User: Which surface of the target, a YtkA-like domain-containing protein, does this 93-residue minibinder cover?

Target: MRSAALFVTLVLLLAACKPTKAEPLDADVSITPWPPQVRPSLIAVRIPASLDVVSVKVVGDMTHAGMIPVEAEASRDEDGVWRVRDFDLNMRGDWILTVTAKDRQGKKYVKEVRFTIR

Starting binder: EIFRGIRPFIEAAVRELRREGRRNPLMRRGLRVFQRTHRFLKRAIREGLMSEKEGEQQLRLLHQQILKQAAAGPEAIRAFLREMERKLTAFEQ

Predicted starting complex, target first:
């Protein structure tokens, strides 16, 4: 009796409070041109082959501006690098670029890249 | 005049969102976000932070996103509008 009531309360609190987190993405992310400018830009994402990644999504957002986040799926080139060739960096200010990779099992890996366009 | 070339689109989008908002408070919030974003983008363009072409793309995308999120359900549109309102308010500070 005593343990059952405690278990139910604890389980409900844990379930309500814990979303599953993505793993950190072990990647090298580059933006060309650098320094970044307001123009279509090349995003290159270099990911270890051991991660068996099958998709890469890039989301750019500005936390203090009334704009829609810019989203693009990267293509894997023959050199194994994931690229978005015309990523729309469209405004001066502080950006957060969120790179999400998924493996064949659907596991997510995430990296955030922060930069400023002056 | 900023956005002169898309004035018919802006007017049509406002009419549509106003119509949708008569019986749906979330769509009424959607109209307010659209109008606040319109003002933000004009200011950003005037201040040289973005081009008019990029601003047009943003307004068209916002209109599409409001309709998409509304079709996905009240929780989806509410979450979308809350985030846009937060960013617009942060800018205005």

Reply: It covers mainly two loops. One runs from target T63 through A65 and G66 to the hydrophobic M67 and I68, and the other carries N90, M91 and R92. The target's acidic D61 and D88 lie on adjoining strands. All structures and outcomes here are computed rather than measured, with each substitution's effect inferred from a predicted interface. Each mutant is compared with the reference, meaning the best design so far.

User: Should I prioritize F40→Q + L49→F when choosing which binders to make?

Reply: No, predicted binding falls sharply. In the starting binder, F40 on helix 2 rests against target A65, G66 and M91, while loop residue L49 forms a backbone-to-backbone hydrogen bond with target R92. The mutant cannot be placed reliably on the target. A polar glutamine may suit that nonpolar patch poorly, but either substitution could be responsible.

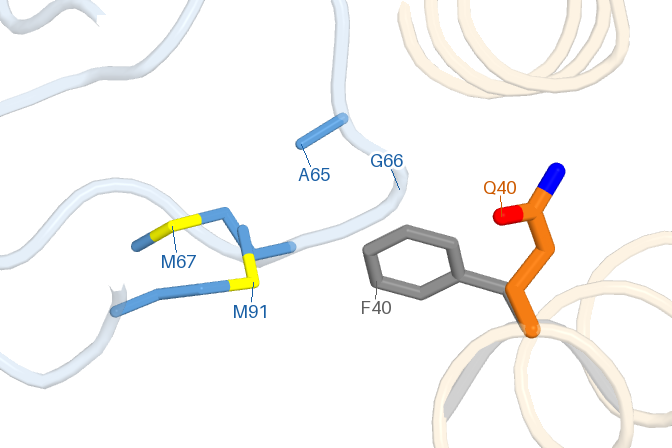
F40→Q is overlaid on the earlier pose, with the old side chain gray, the new one orange, and target A65, G66, M67 and M91 blue. Throughout, dashed lines are the polar contacts of just the one model drawn; the text goes by what most predictions agree on, which may be fewer bonds.

User: Tell me whether R86→L affects how the binder binds the target.

Reply: It doesn't appear to in the prediction. R86, on binder helix 4, only grazes target T63, and leucine makes no lasting contact, so there seems to be little to lose. The starting design remains the reference.

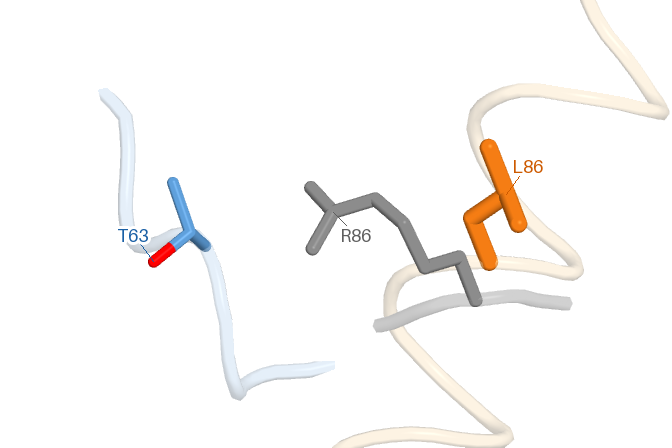
R86→L is shown beside target T63.

User: Would F40→M help or hurt the interaction?

Reply: It is predicted to help, and this mutant becomes the reference. Methionine keeps the contact with target G66 but gives up those with A65 and M91. Elsewhere, binder M50 now meets target M67, binder Q65 meets target I68, and binder F91 meets target A65. A flexible side chain that is still nonpolar may let its neighbors settle more closely than the rigid ring does.

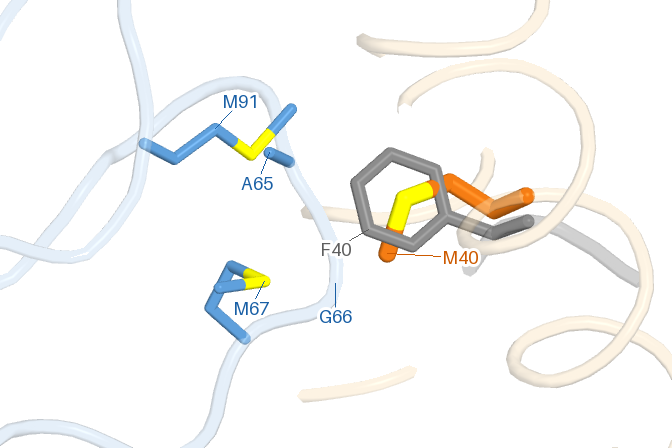
F40→M is shown with target A65, G66, M67 and M91.

User: Describe the binding consequence of E83→D.

Reply: None, as modelled. E83 on binder helix 4 sits near target D61, which is also negative, and the shorter aspartate leaves that pairing in place. Binder M84 and F91 pick up contacts with target M67 and H64 respectively, while binder Q58 stops packing against target I68. The substitution is not kept.

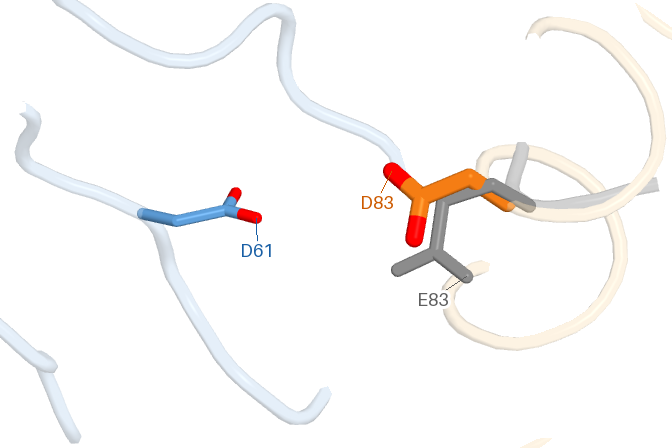
E83→D is shown near target D61.

User: Is E54→N + L62→M worth prioritizing?

Reply: Yes, predicted binding rises, and both helix 3 substitutions join the reference. Binder E54 lies against target N90, close to the like charge of target D88. Asparagine removes that charge, stays against N90 and adds a hydrogen bond to its backbone. Binder M62 touches target I68 as the leucine does, while binder M84 loses target G66 and I68. Trading repulsion for a hydrogen bond is a plausible reason for the gain, though neither substitution is tested alone.

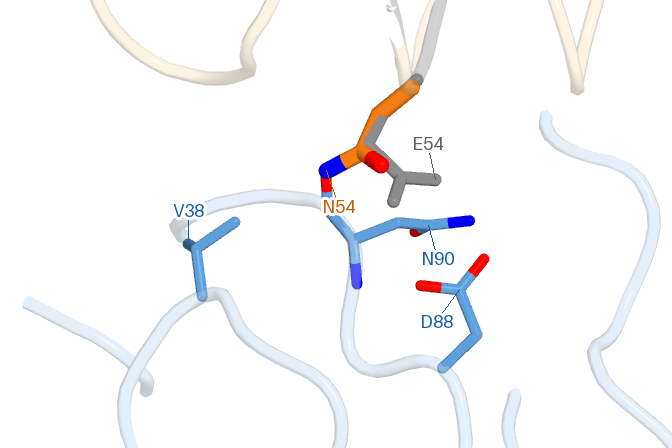
E54→N is shown with target V38, D88 and N90.

User: Does L88→A + F91→E affect binding?

Reply: It seems to: computed binding weakens, so the reference stands. L88 on binder helix 4 leans on target G66, a contact that alanine loses. Binder F91 lies against target H64, A65 and M91. Glutamate keeps the first two and adds a backbone-to-backbone hydrogen bond with H64, but loses M91. The reduced nonpolar packing may outweigh the new bond, although the cost cannot be assigned to either position.

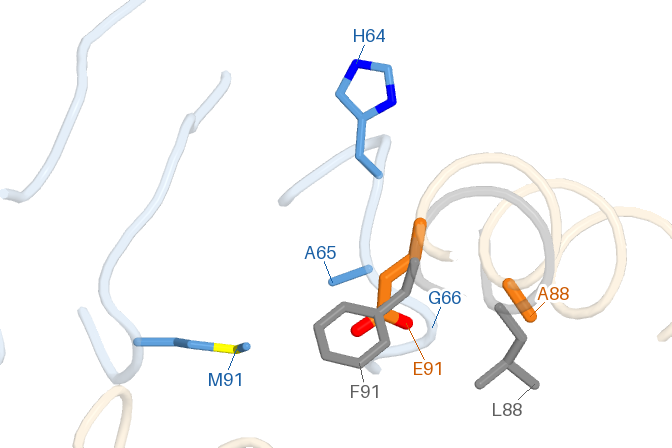
L88→A + F91→E is shown with target H64, A65, G66 and M91.

User: Would S51→P help or hurt?

Reply: It helps in the prediction, and P51 is carried forward. The serine, in a binder loop, has no stable contact with the target. Proline only brushes target V38 and N90, and binder Q58 loses its packing against target I68, so the contacts don't explain the gain. Proline restricts the backbone and might steady the turn into helix 3.

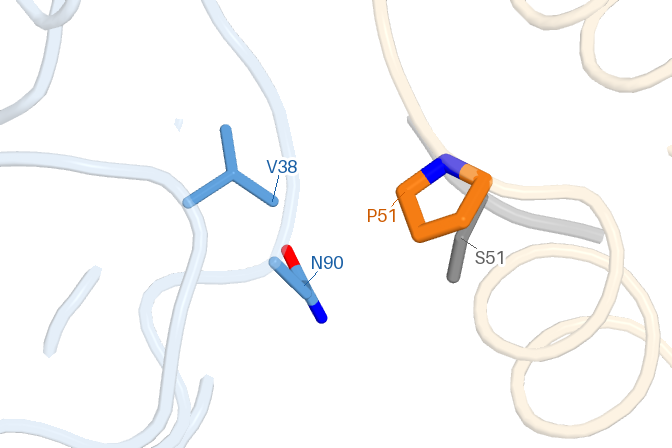
S51→P is shown with target V38 and N90.

User: What does Q58→F do to binding?

Reply: Decline, and the predicted drop is large. In the reference, Q58 on helix 3 rests on target M67 and hydrogen-bonds to the backbone of target I68. With phenylalanine, no dependable bound arrangement emerges. The ring cannot make that bond, which may be the cause, and its bulk could add to the difficulty.

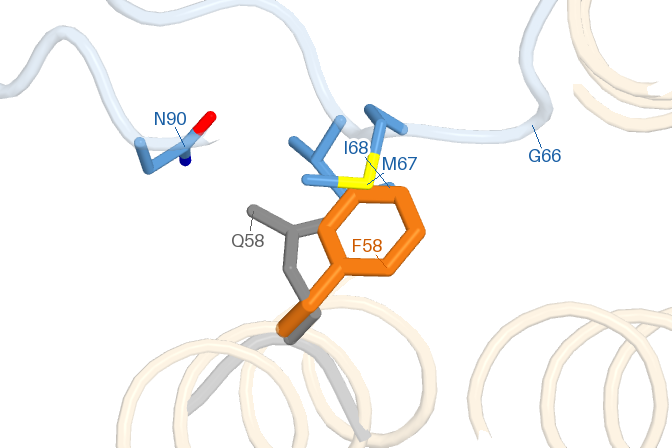
Q58→F is overlaid on the earlier pose, with target G66, M67, I68 and N90.

User: Should Q58→M be high on my list to make?

Reply: No, binding is expected to fall steeply. Methionine lies against target N90, giving up glutamine's contact with target M67 and its bond to the I68 backbone. Binder M50 also loses target M67. Since methionine is close to glutamine in size, the missing amide looks a likelier explanation than bulk.

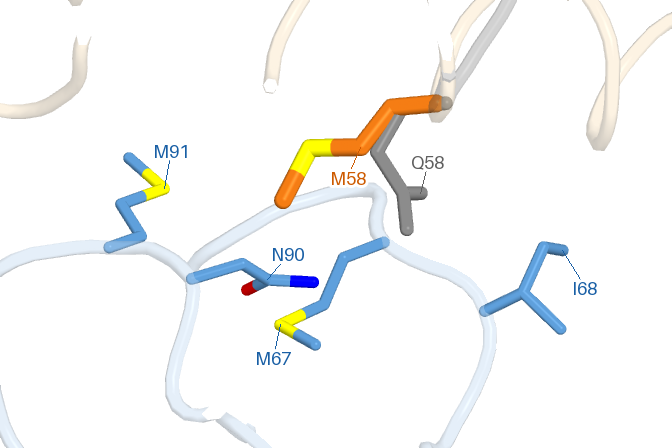
Q58→M is shown with target M67, I68, N90 and M91.

User: Tell me whether E83→D affects binding in the current reference.

Reply: It doesn't appear to, as predicted binding is about the same. Here the aspartate has no persistent target contact, whereas the glutamate sits near target D61. Separating these like charges brings no evident benefit, which suggests that their repulsion costs little. The binder keeps E83.

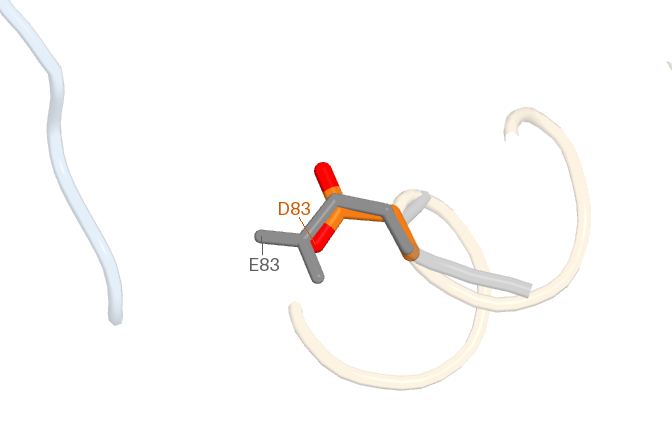
E83→D is shown with no target residue close enough to be drawn.

User: Would A44→F + F80→L help or hurt the interaction?

Reply: It is predicted to hurt, and neither substitution is kept. A44 on binder helix 2 touches target M91, and phenylalanine extends to target A65 and M67 as well. Binder P51 also gains packing against target V38. On helix 4, however, leucine loses the contact that binder F80 makes with target I68. That loss, or crowding by the new ring, may outweigh the added contacts.

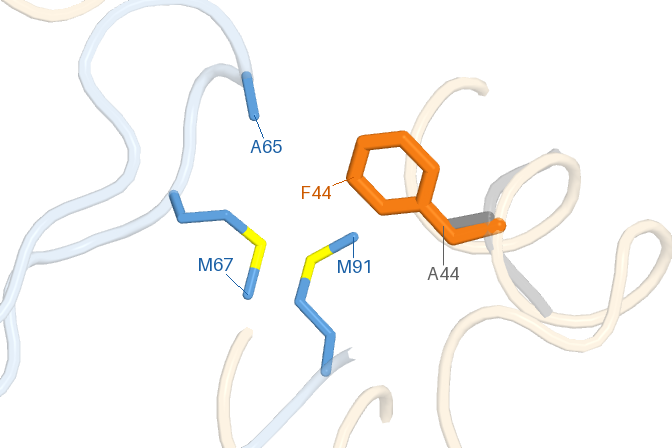
A44→F is shown with target A65, M67 and M91, with the old binder overlaid on the new pose.

User: Give me a verdict on the effect of L88→V on binding.

Reply: None, by the prediction, so binder L88 stays. The shorter valine only skims target G66, where leucine packs against it, while binder M40 gains a contact with target A65. This position seems to tolerate a somewhat smaller hydrophobic side chain.

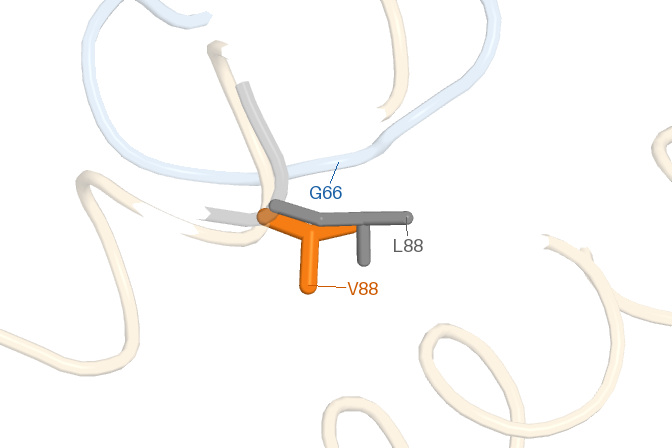
L88→V is shown beside target G66.

User: Should I prioritize M40→K?

Reply: No, modelled binding is far weaker. Binder M40 sits against target G66, whereas lysine shifts to target A65, and binder P51 gains a contact with target V38. Lysine is long and flexible like methionine, so the likely problem is its charge, which this nonpolar patch has no acidic side chain to balance.

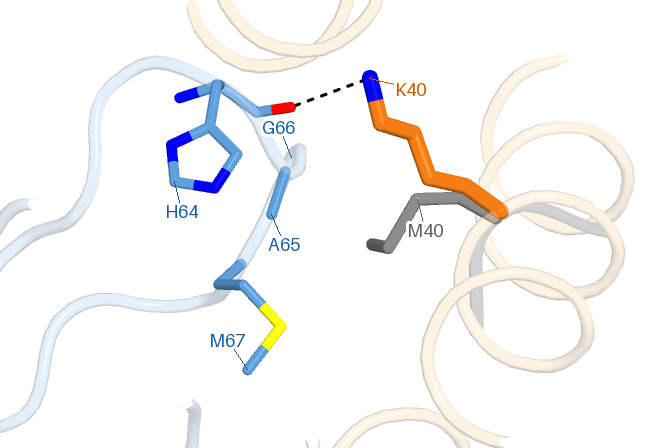
M40→K is shown with target H64, A65, G66 and M67.

User: Does G48→W + K87→H change how the binder binds?

Reply: It seems to: predicted binding weakens greatly. In the reference, the backbone of loop residue G48 hydrogen-bonds to target R92. K87 on binder helix 4 forms a salt bridge with target D61 and a hydrogen bond to the backbone of target M67. The mutant has no trustworthy placement. Tryptophan may distort a loop suited to glycine, and histidine, shorter and mostly uncharged, may miss lysine's partners, but the two effects cannot be separated.

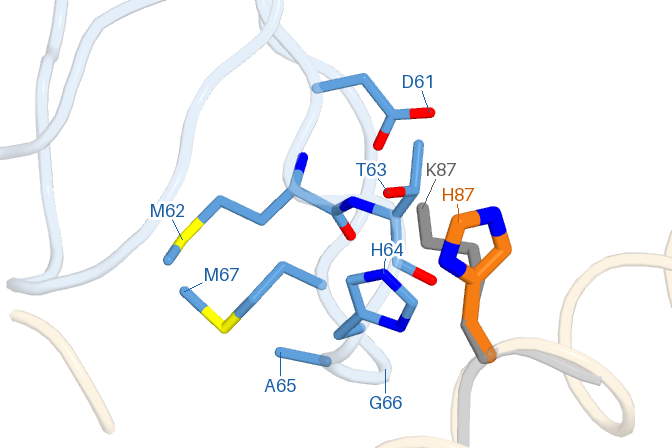
K87→H is overlaid on the earlier pose, with target D61 through M67.

User: Is Q58→L likely to help or hurt?

Reply: It is expected to hurt badly. Binder Q58 engages target M67 and the I68 backbone, while the leucine mutant yields no convincing complex. Phenylalanine, methionine and leucine differ in shape yet all fare far worse, which points to glutamine's hydrogen bond as the feature they lack.

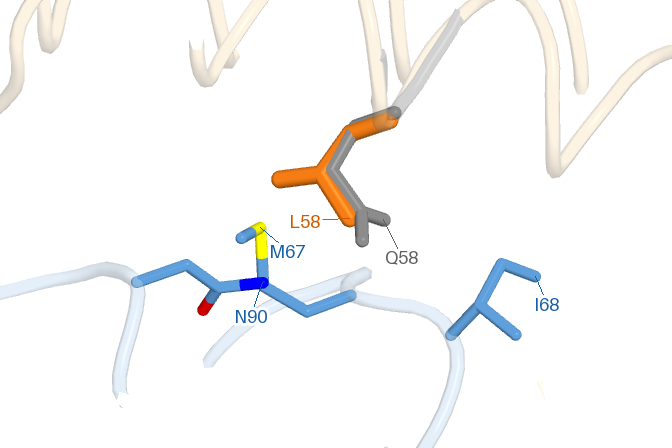
Q58→L is overlaid on the earlier pose, with target M67, I68 and N90.

User: Sum up the binding consequence of R78→E.

Reply: None is predicted. Neither arginine nor glutamate at this position on binder helix 4 stays in contact with the target, which probably explains why even a charge reversal is tolerated. The reference is unchanged.

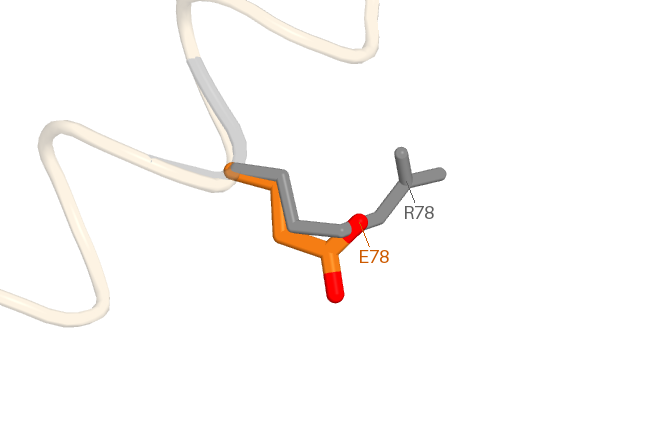
R78→E is shown with the old binder overlaid on the new pose and no target residue near enough to be drawn.

User: Should K87→F be a priority?

Reply: No, computed binding drops sharply, and the binder's position on the target becomes uncertain. Phenylalanine can supply neither the salt bridge to target D61 nor the hydrogen bond to the backbone of target M67. With binder K87 changed alone, the result suggests that its long reach and charged tip matter in their own right.

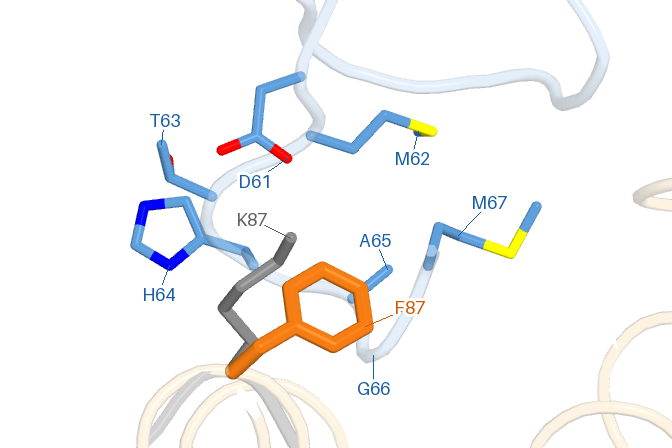
K87→F is overlaid on the earlier pose, with target D61 through M67.

User: Which design comes out best overall?

Reply: The one carrying F40→M + S51→P + E54→N + L62→M. Its predicted binding is far better than that of the starting design, and its interface is modelled with confidence.

Final binder: EIFRGIRPFIEAAVRELRREGRRNPLMRRGLRVFQRTHRMLKRAIREGLMPEKNGEQQLRLMHQQILKQAAAGPEAIRAFLREMERKLTAFEQ

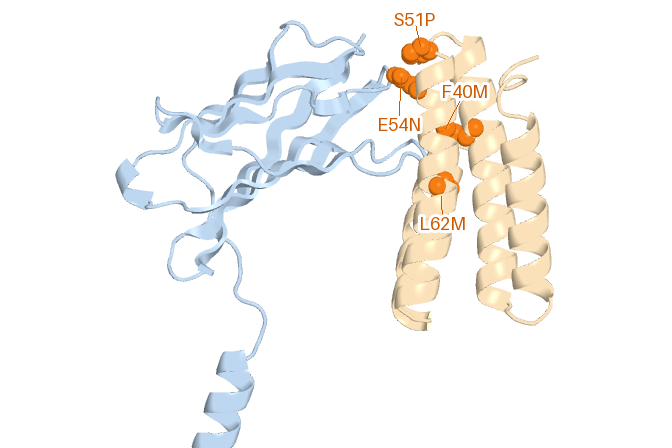
The whole final complex is shown with the target pale blue, the binder pale orange, and the side chains that differ from the start as orange spheres.

User: What does this target want from a binder?

Reply: The predictions favor well-placed polar groups surrounded by nonpolar packing. The clearest preferences are binder Q58, bonded to the backbone of target I68, and binder K87, reaching both target D61 and the M67 backbone. Along the other target loop, the backbones of binder G48 and L49 hold target R92, and a neutral N54, favored together with binder M62, bonds to target N90.

For packing, they favor flexible, nonpolar methionine at binder position 40, and leucine or valine at 88, over target G66. Binder M62, Q65 and F80 surround target I68, binder A44 and M50 meet target M91, and binder F91 covers target A65, though their individual contributions are not isolated. Proline is preferred to serine at binder position 51, perhaps for loop shape, while the substitutions tried at 78, 83 and 86 matter little.

The predictions argue against hydrophobic replacements for binder Q58 or K87 and against a positive charge at position 40. Less certainly, since the evidence comes from paired substitutions, they also discourage giving up the binder's aromatic rings at 80 and 91.